Mutating a minibinder against a CRISPR-associated protein

Target, a CRISPR-associated protein from Eubacteriales (possibly a single domain): MSGIQQRKKTGEYCRDGAVVFINCSNHPSEGWGERQREEAEKYGEIVDVPFPEVDPAWPEERIGEEAENICRKICQYNVAAVMCQGEFTLSYAIVSRLKERGVPVFAACSSRKAVETVNPDGSTRKEVLFCFERFRRY

Starting binder, 80 residues: MSEEEKVTEEEIAAFVEGNREQMEKIVSVMSEELLEAMMNDEAMDSVFYDYIGVFTEERAEFFMEEMNEVIKELIRKKQQ

Here is the predicted structure of the unmutated complex.
Amino acid sequence: MSGIQQRKKTGEYCRDGAVVFINCSNHPSEGWGERQREEAEKYGEIVDVPFPEVDPAWPEERIGEEAENICRKICQYNVAAVMCQGEFTLSYAIVSRLKERGVPVFAACSSRKAVETVNPDGSTRKEVLFCFERFRRY
Amino acid sequence: MSEEEKVTEEEIAAFVEGNREQMEKIVSVMSEELLEAMMNDEAMDSVFYDYIGVFTEERAEFFMEEMNEVIKELIRKKQQ
């Protein structure tokens, strides 16, 4: 309620804008499998807000600034849900801020499957496949 | 696909251990449903996927096993 008045400029666009699902990861939604895209679209139109690269040397203050910038960008939309996946320190900072604002935040949960593949020479190798299952709340 | 020299298992294990504090933080903001999924190997964080791309297939498997074990340990500790 109070957040509406704090974002008057963006609130005018948000009141008229389509509800969105924010993909905050380094995997563009264009590359998602059909099931994952369909699940996200139940929340709203998918909008990519890419997860930034994190310099391992960044101090916590710099992480916090980046998280604030990302959260500000996300909250310019009429957001129904956010998927957040990336480097753990920044992810924690983003997720914490979004949860404090009452924004539903999810992880994309996939099952890992190891399959044996037969090479042309008859030998075998293991491959790991990730099969999207569902979004689950932080 | 960094250098021709393979990253050793010891280097991977040290990397995973060095990220323990960060893993504890992200676990602290997960719902019970997500925690249960992680414990049953029913959830894979795409962050793991980003790291996999720099390893050979065998090293990626080792990395995933090491990461999963640390996360499960942290979840068990949280659920005491």

The site combined an aromatic patch (target Phe88, Tyr92 and Tyr138) with strands carrying Ala107, Cys109, Arg136 and Arg137. The binder's first helix lay across the aromatics, and its second and third met the strands. Every structure and binding outcome here came from computation, with nothing measured experimentally.

Each variant was built from and compared with the reference, the best design up to that point. Mutated residues always belong to the binder, and the partners they touch to the target.

Variant 1 was V29F+E57R. Val29, in helix 1, rested against target Tyr92 and Val95 and hydrogen-bonded through its backbone to Lys99; Glu57, in helix 4, only grazed Lys126, Glu127 and Val128. Predicted affinity decreased sharply. The binder could not be placed reliably, perhaps because a phenyl ring overfilled the valine's space, though neither mutation was tested alone.

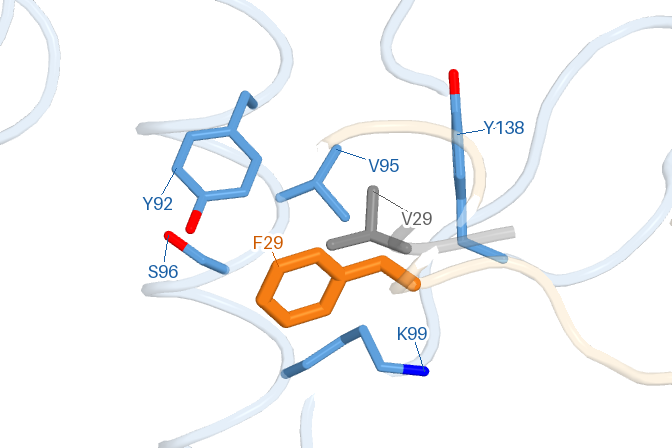
V29F beside target Tyr92, Val95 and Lys99, with the old side chain gray, the new one orange and target residues blue. Each close-up shows one of several predicted models, with close polar atoms joined by dashes; the description keeps to bonds found in a majority of the models.

Variant 2 carried E33M+E57W. Glu33, in helix 2, formed a salt bridge with target Arg136, while Glu57 was peripheral. The pair was computed to be highly unfavorable. No dependable complex emerged. Methionine cannot pair with arginine's charge, a plausible cost, but the bulky tryptophan may also have contributed.

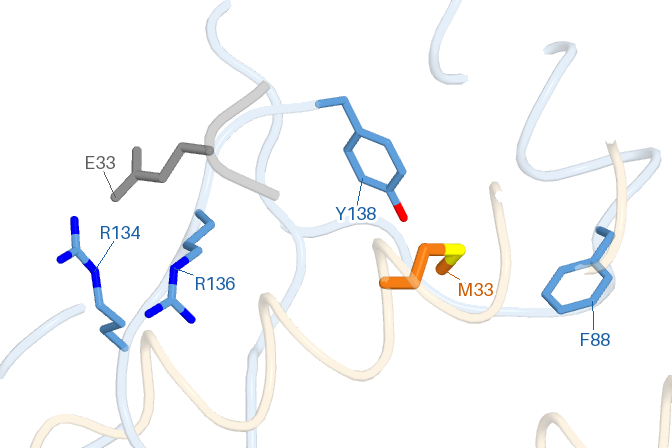
E33M overlaid on the reference pose, with target Arg134 and Arg136.

Variant 3 made one mutation, M64K, at a helix 4 residue that brushed target Arg112. It outperformed the start in silico and became the reference. Lys64 had no lasting partner. Elsewhere, binder Asn19 gained contact with Phe88, and Gln22 with Phe88 and Thr89, while binder Phe48, Tyr49 and Ile52 left Phe88, His27 and Phe130, respectively. The benefit was probably indirect, arising from how the helices settled.

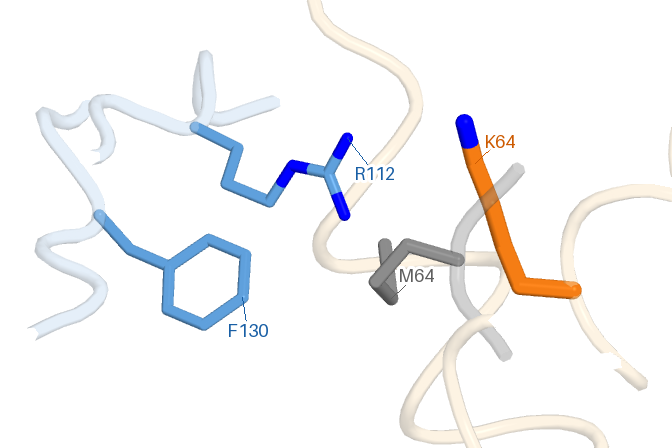
M64K with target Arg112 and Phe130.

Variant 4 introduced E33D+L34P in helix 2. Glu33 now paired with target Arg134 and touched Arg136; Leu34 nestled among Ala107, Arg136, Arg137 and Tyr138. By the model, this design was far less likely to bind. Its placement was uncertain. Proline lacks the amide hydrogen a helix needs and may have distorted this segment, although the shorter acid came with it.

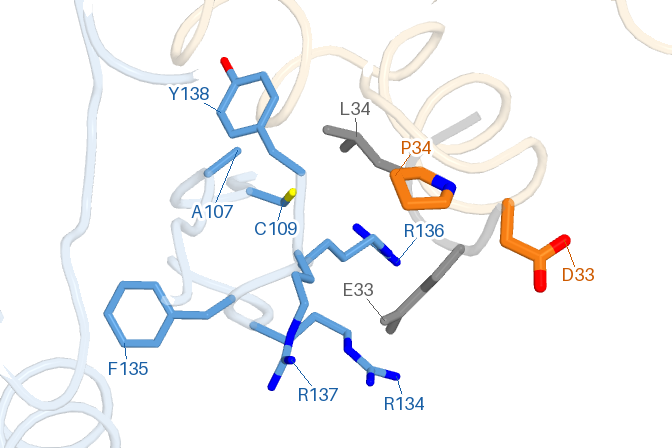
E33D+L34P overlaid on the reference pose, with target Ala107, Arg134, Arg136 and Tyr138.

Variant 5 changed helix 1 with N19I+V29Y. Asn19 touched target Phe88, and Val29's side chain met Tyr92, Val95 and Ser96. The mutations were predicted to impair binding severely, leaving no trustworthy arrangement. A second setback with an aromatic at position 29 suggested limited room there, without clearing Ile19.

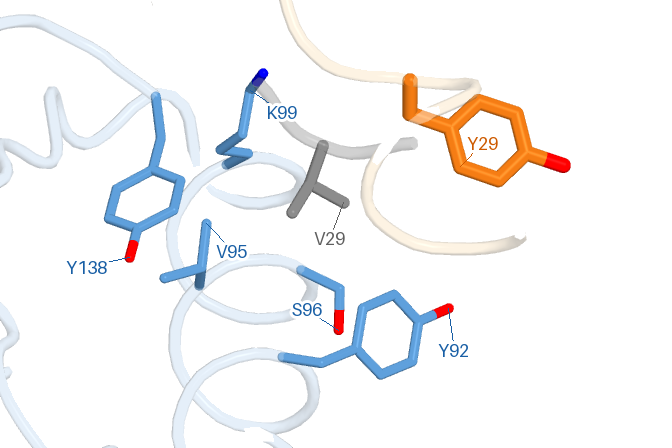
V29Y overlaid on the reference pose, with target Tyr92, Val95 and Ser96.

Variant 6 was D45Q. Asp45, in helix 3, lay against target Arg112 and hydrogen-bonded to its backbone. Predicted affinity decreased steeply, and the binder found no clear position. This single mutation implicated the aspartate directly: a short carboxylate probably suited the backbone amide and nearby positive charge better than a longer, neutral side chain.

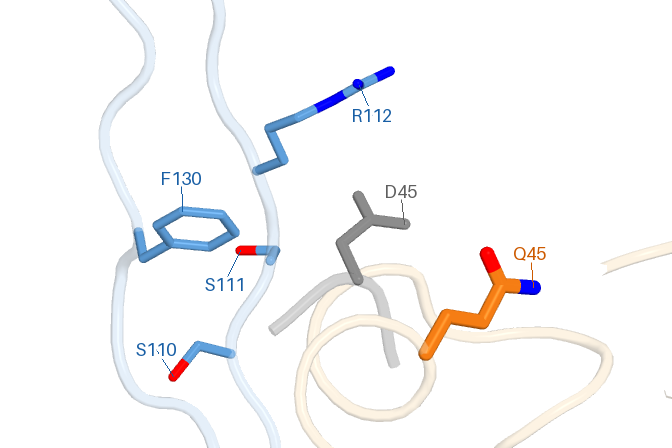
D45Q overlaid on the reference pose, with target Ser110, Ser111 and Arg112.

Variant 7 combined M30Y+D45S. Met30, in the loop after helix 1, leaned on target Tyr138, and Asp45 held the Arg112 backbone. The design underperformed badly in silico, with no reliable interface to inspect. Losing the charge at position 45 again offered an explanation, leaving the tyrosine's own effect unknown.

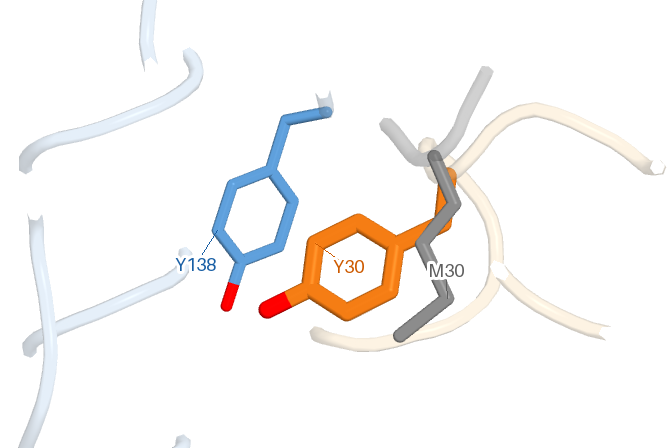
M30Y overlaid on the reference pose, with target Tyr138.

Variant 8 placed E42M+Y51R in helix 3. Glu42's backbone hydrogen-bonded to target Arg136. Tyr51 lay against Phe88, shared a backbone hydrogen bond with it, and also bonded to Tyr138. The change was computed to be strongly unfavorable. No convincing complex formed; possible causes were a charge pushed into the aromatic patch and an acid removed near the target's arginines.

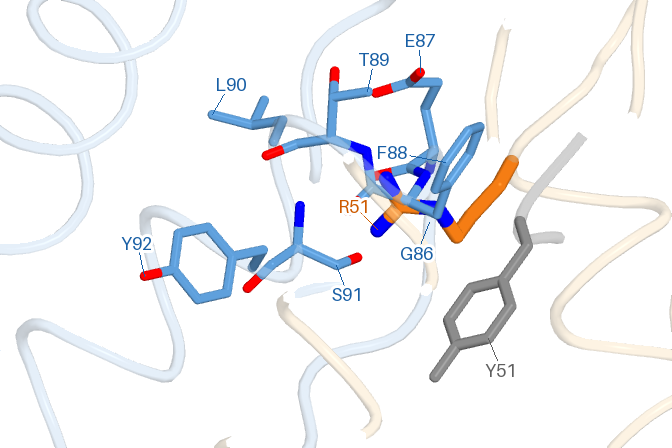
Y51R overlaid on the reference pose, with target Glu87, Phe88 and Ser91.

Variant 9 tested V47Q, at a helix 3 valine that skimmed target Gln85, Ala107, Ala108 and Cys109. Predicted affinity decreased. Gln47 made firmer contact with Gln85, but binder Asn19 left Phe88, Ala43 left Glu133, and Ser46 lost its hydrogen bond to the Ser110 backbone. The longer polar side chain may have nudged the binder out of its fit.

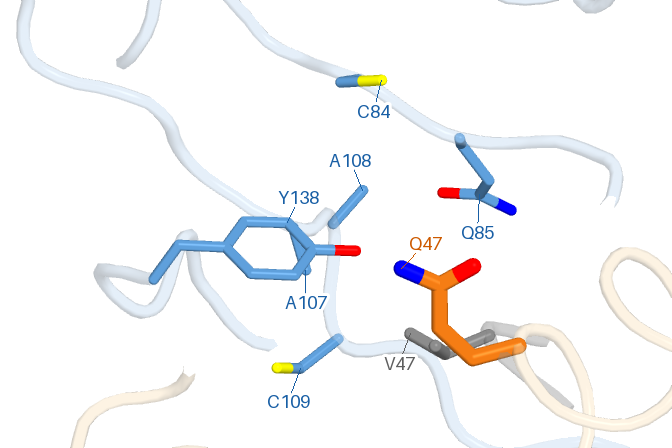
V47Q with target Gln85, Ala107 and Cys109.

Variant 10, E33D+Y51M, altered the acid paired with target Arg134 and the tyrosine engaging Phe88 and Tyr138. Predicted affinity was essentially unchanged, and the reference stayed. Asp33 formed salt bridges with Arg134 and Arg136. Met51 kept the packing and backbone bond with Phe88 but lost the bond to Tyr138, which appeared dispensable unless Asp33 compensated. Tolerance of Asp33 here also pointed to proline as the problem in variant 4.

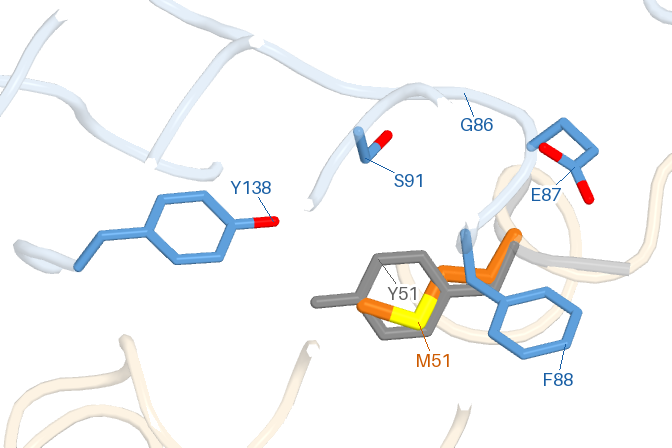
Y51M with target Phe88 and Tyr138.

Variant 11 was L34Q+A43P. Leu34 sat between target Ala107 and residues 136 to 138. Ala43, in helix 3, touched Cys109, Ser110 and Glu133 and shared a backbone hydrogen bond with Ser110. The model made binding far less likely and could not settle on a placement. Glutamine may have weakened nonpolar packing, proline may have disrupted the backbone pairing, or both.

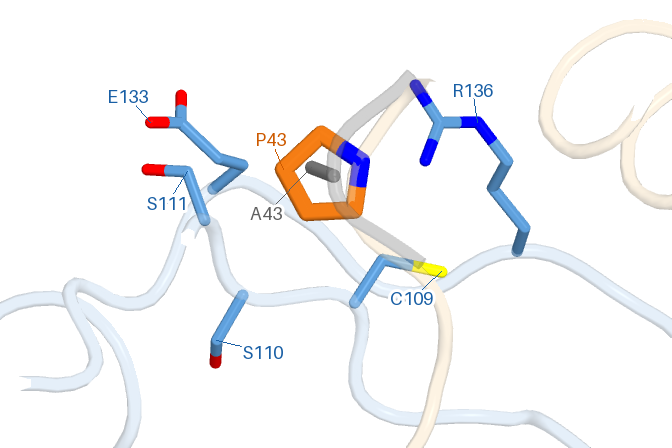
A43P overlaid on the reference pose, with target Cys109, Ser110 and Glu133.

Variant 12, L34D+D45H, replaced the same leucine and the aspartate bonded to target Arg112. It was predicted to impair binding greatly, and its contacts could not be assigned. Despite the neighboring arginines, position 34 seemed to need a nonpolar group, though the loss of Asp45 alone might have explained the result.

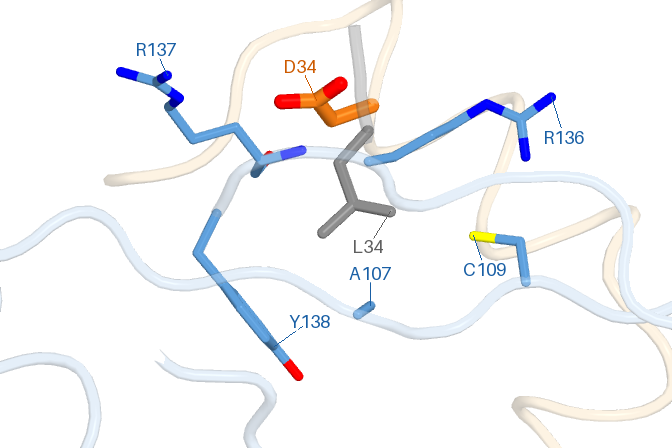
L34D overlaid on the reference pose, with target Ala107, Arg136, Arg137 and Tyr138.

Variant 13 brought L34F+A37S to helix 2. Leu34 contacted target Ala107, Arg136, Arg137 and Tyr138, and Ala37 touched Arg136. The pair was computed to be favorable and joined M64K in the reference. Phe34 kept the leucine's partners, while Ser37 added a hydrogen bond to Arg136. Binder Glu33 gained a salt bridge with Arg136, Val29 reached Tyr138, and Val47 settled against Ala107. Fuller packing and better polar pairing could each have helped.

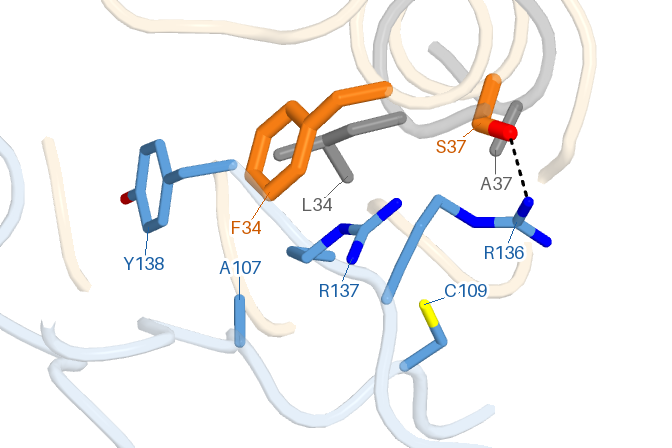
L34F+A37S with target Ala107, Arg136, Arg137 and Tyr138.

Variant 14 carried M23I+I26L in helix 1. Met23 grazed target Phe88, and Ile26 pressed against Ser91 and Tyr92. It underperformed by a wide margin in silico. Both new residues contacted Phe88, and Leu26 also added Tyr138, but the binder shifted. Despite other new contacts, binder Gln22 left Thr89, and Glu33 and Asp41 lost salt bridges with Arg134 and Arg136, respectively. The altered side-chain shapes may have bought local packing at the expense of overall fit.

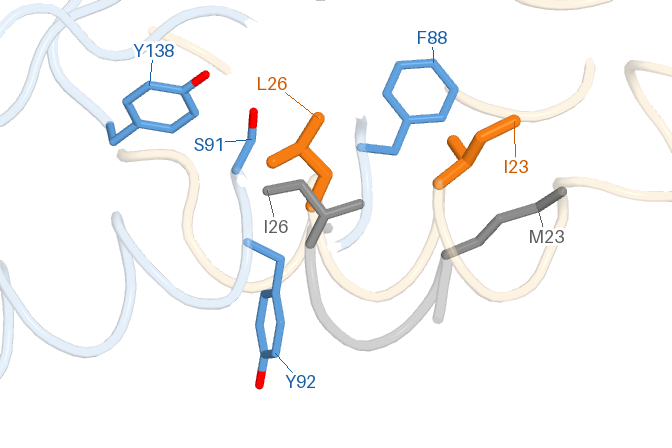
M23I+I26L with target Phe88, Ser91, Tyr92 and Tyr138.

Variant 15 was N19Y+M23I. Asn19 lay against target Phe88, which Met23 scarcely reached. Predicted affinity increased, and both mutations entered the reference. Tyr19 still contacted Phe88 and Ile23 remained marginal, while binder Ala43, Ser46 and Phe55 lost contacts with Glu133, Ser110 and Phe88, respectively. The contacts did not explain the gain, although ring-against-ring packing by Tyr19 was plausible. The result also made I26L the likelier culprit in variant 14.

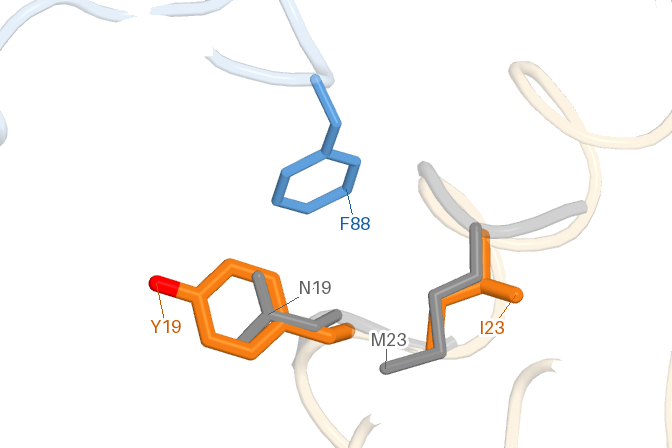
N19Y+M23I with target Phe88.

Variant 16 combined E33W+Y51N. Glu33 paired with target Arg134 and Arg136, and Tyr51 engaged Phe88 and Tyr138. Predicted affinity decreased greatly, and no credible bound structure resulted. Unlike variant 10, this pair kept neither an acid at position 33 nor a large hydrophobic group at 51, and either loss could have mattered.

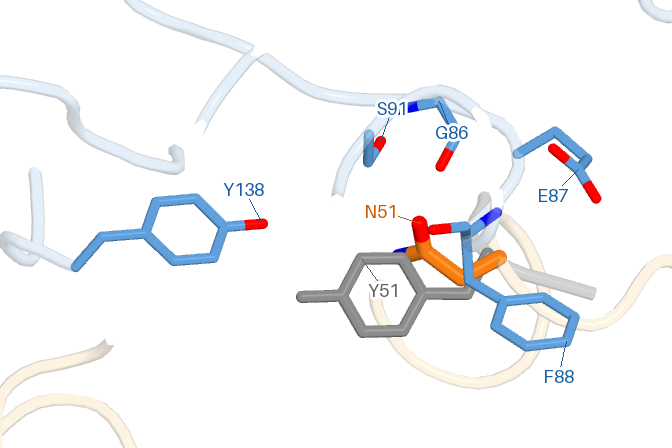
Y51N overlaid on the reference pose, with target Phe88 and Tyr138.

The best design was variant 15, which carried N19Y+M23I+L34F+A37S+M64K. It far outperformed the start in silico, and its interface was predicted with confidence.

Final sequence: MSEEEKVTEEEIAAFVEGYREQIEKIVSVMSEEFLESMMNDEAMDSVFYDYIGVFTEERAEFFKEEMNEVIKELIRKKQQ

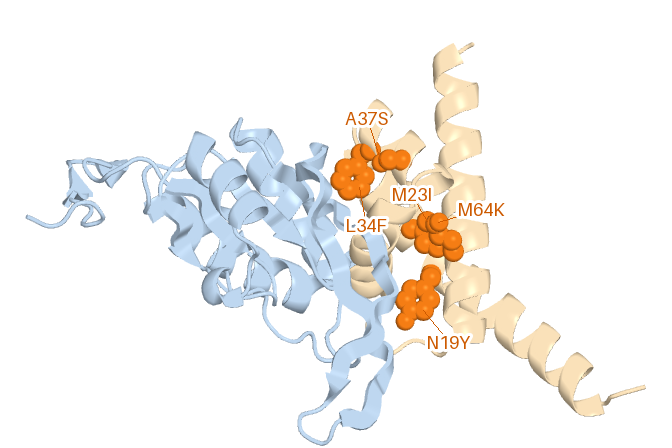
The final complex, with the target pale blue, the binder pale orange and side chains that differ from the start as orange spheres.

At the target's aromatic patch, the predictions favored closely fitted hydrophobic side chains: binder Tyr19 and Tyr51 around Phe88, and Ile26 and Val29 against Tyr92. Methionine appeared acceptable at position 51. Along the target's strands, they favored phenylalanine at binder position 34, introduced together with a serine at 37 that bonded to Arg136. They also favored keeping an acid at 33 for Arg134 and Arg136, aspartate at 45, and small nonpolar residues at 43 and 47. Lysine was preferred to methionine at 64, even without a stable contact.

The predictions argued against glutamine at binder positions 45 and 47. Less directly, because the evidence came from paired mutations, they argued against aromatics at 29, leucine at 26, uncharged residues at 33, strongly polar residues at 34 or 51, and proline in the helices that met the target.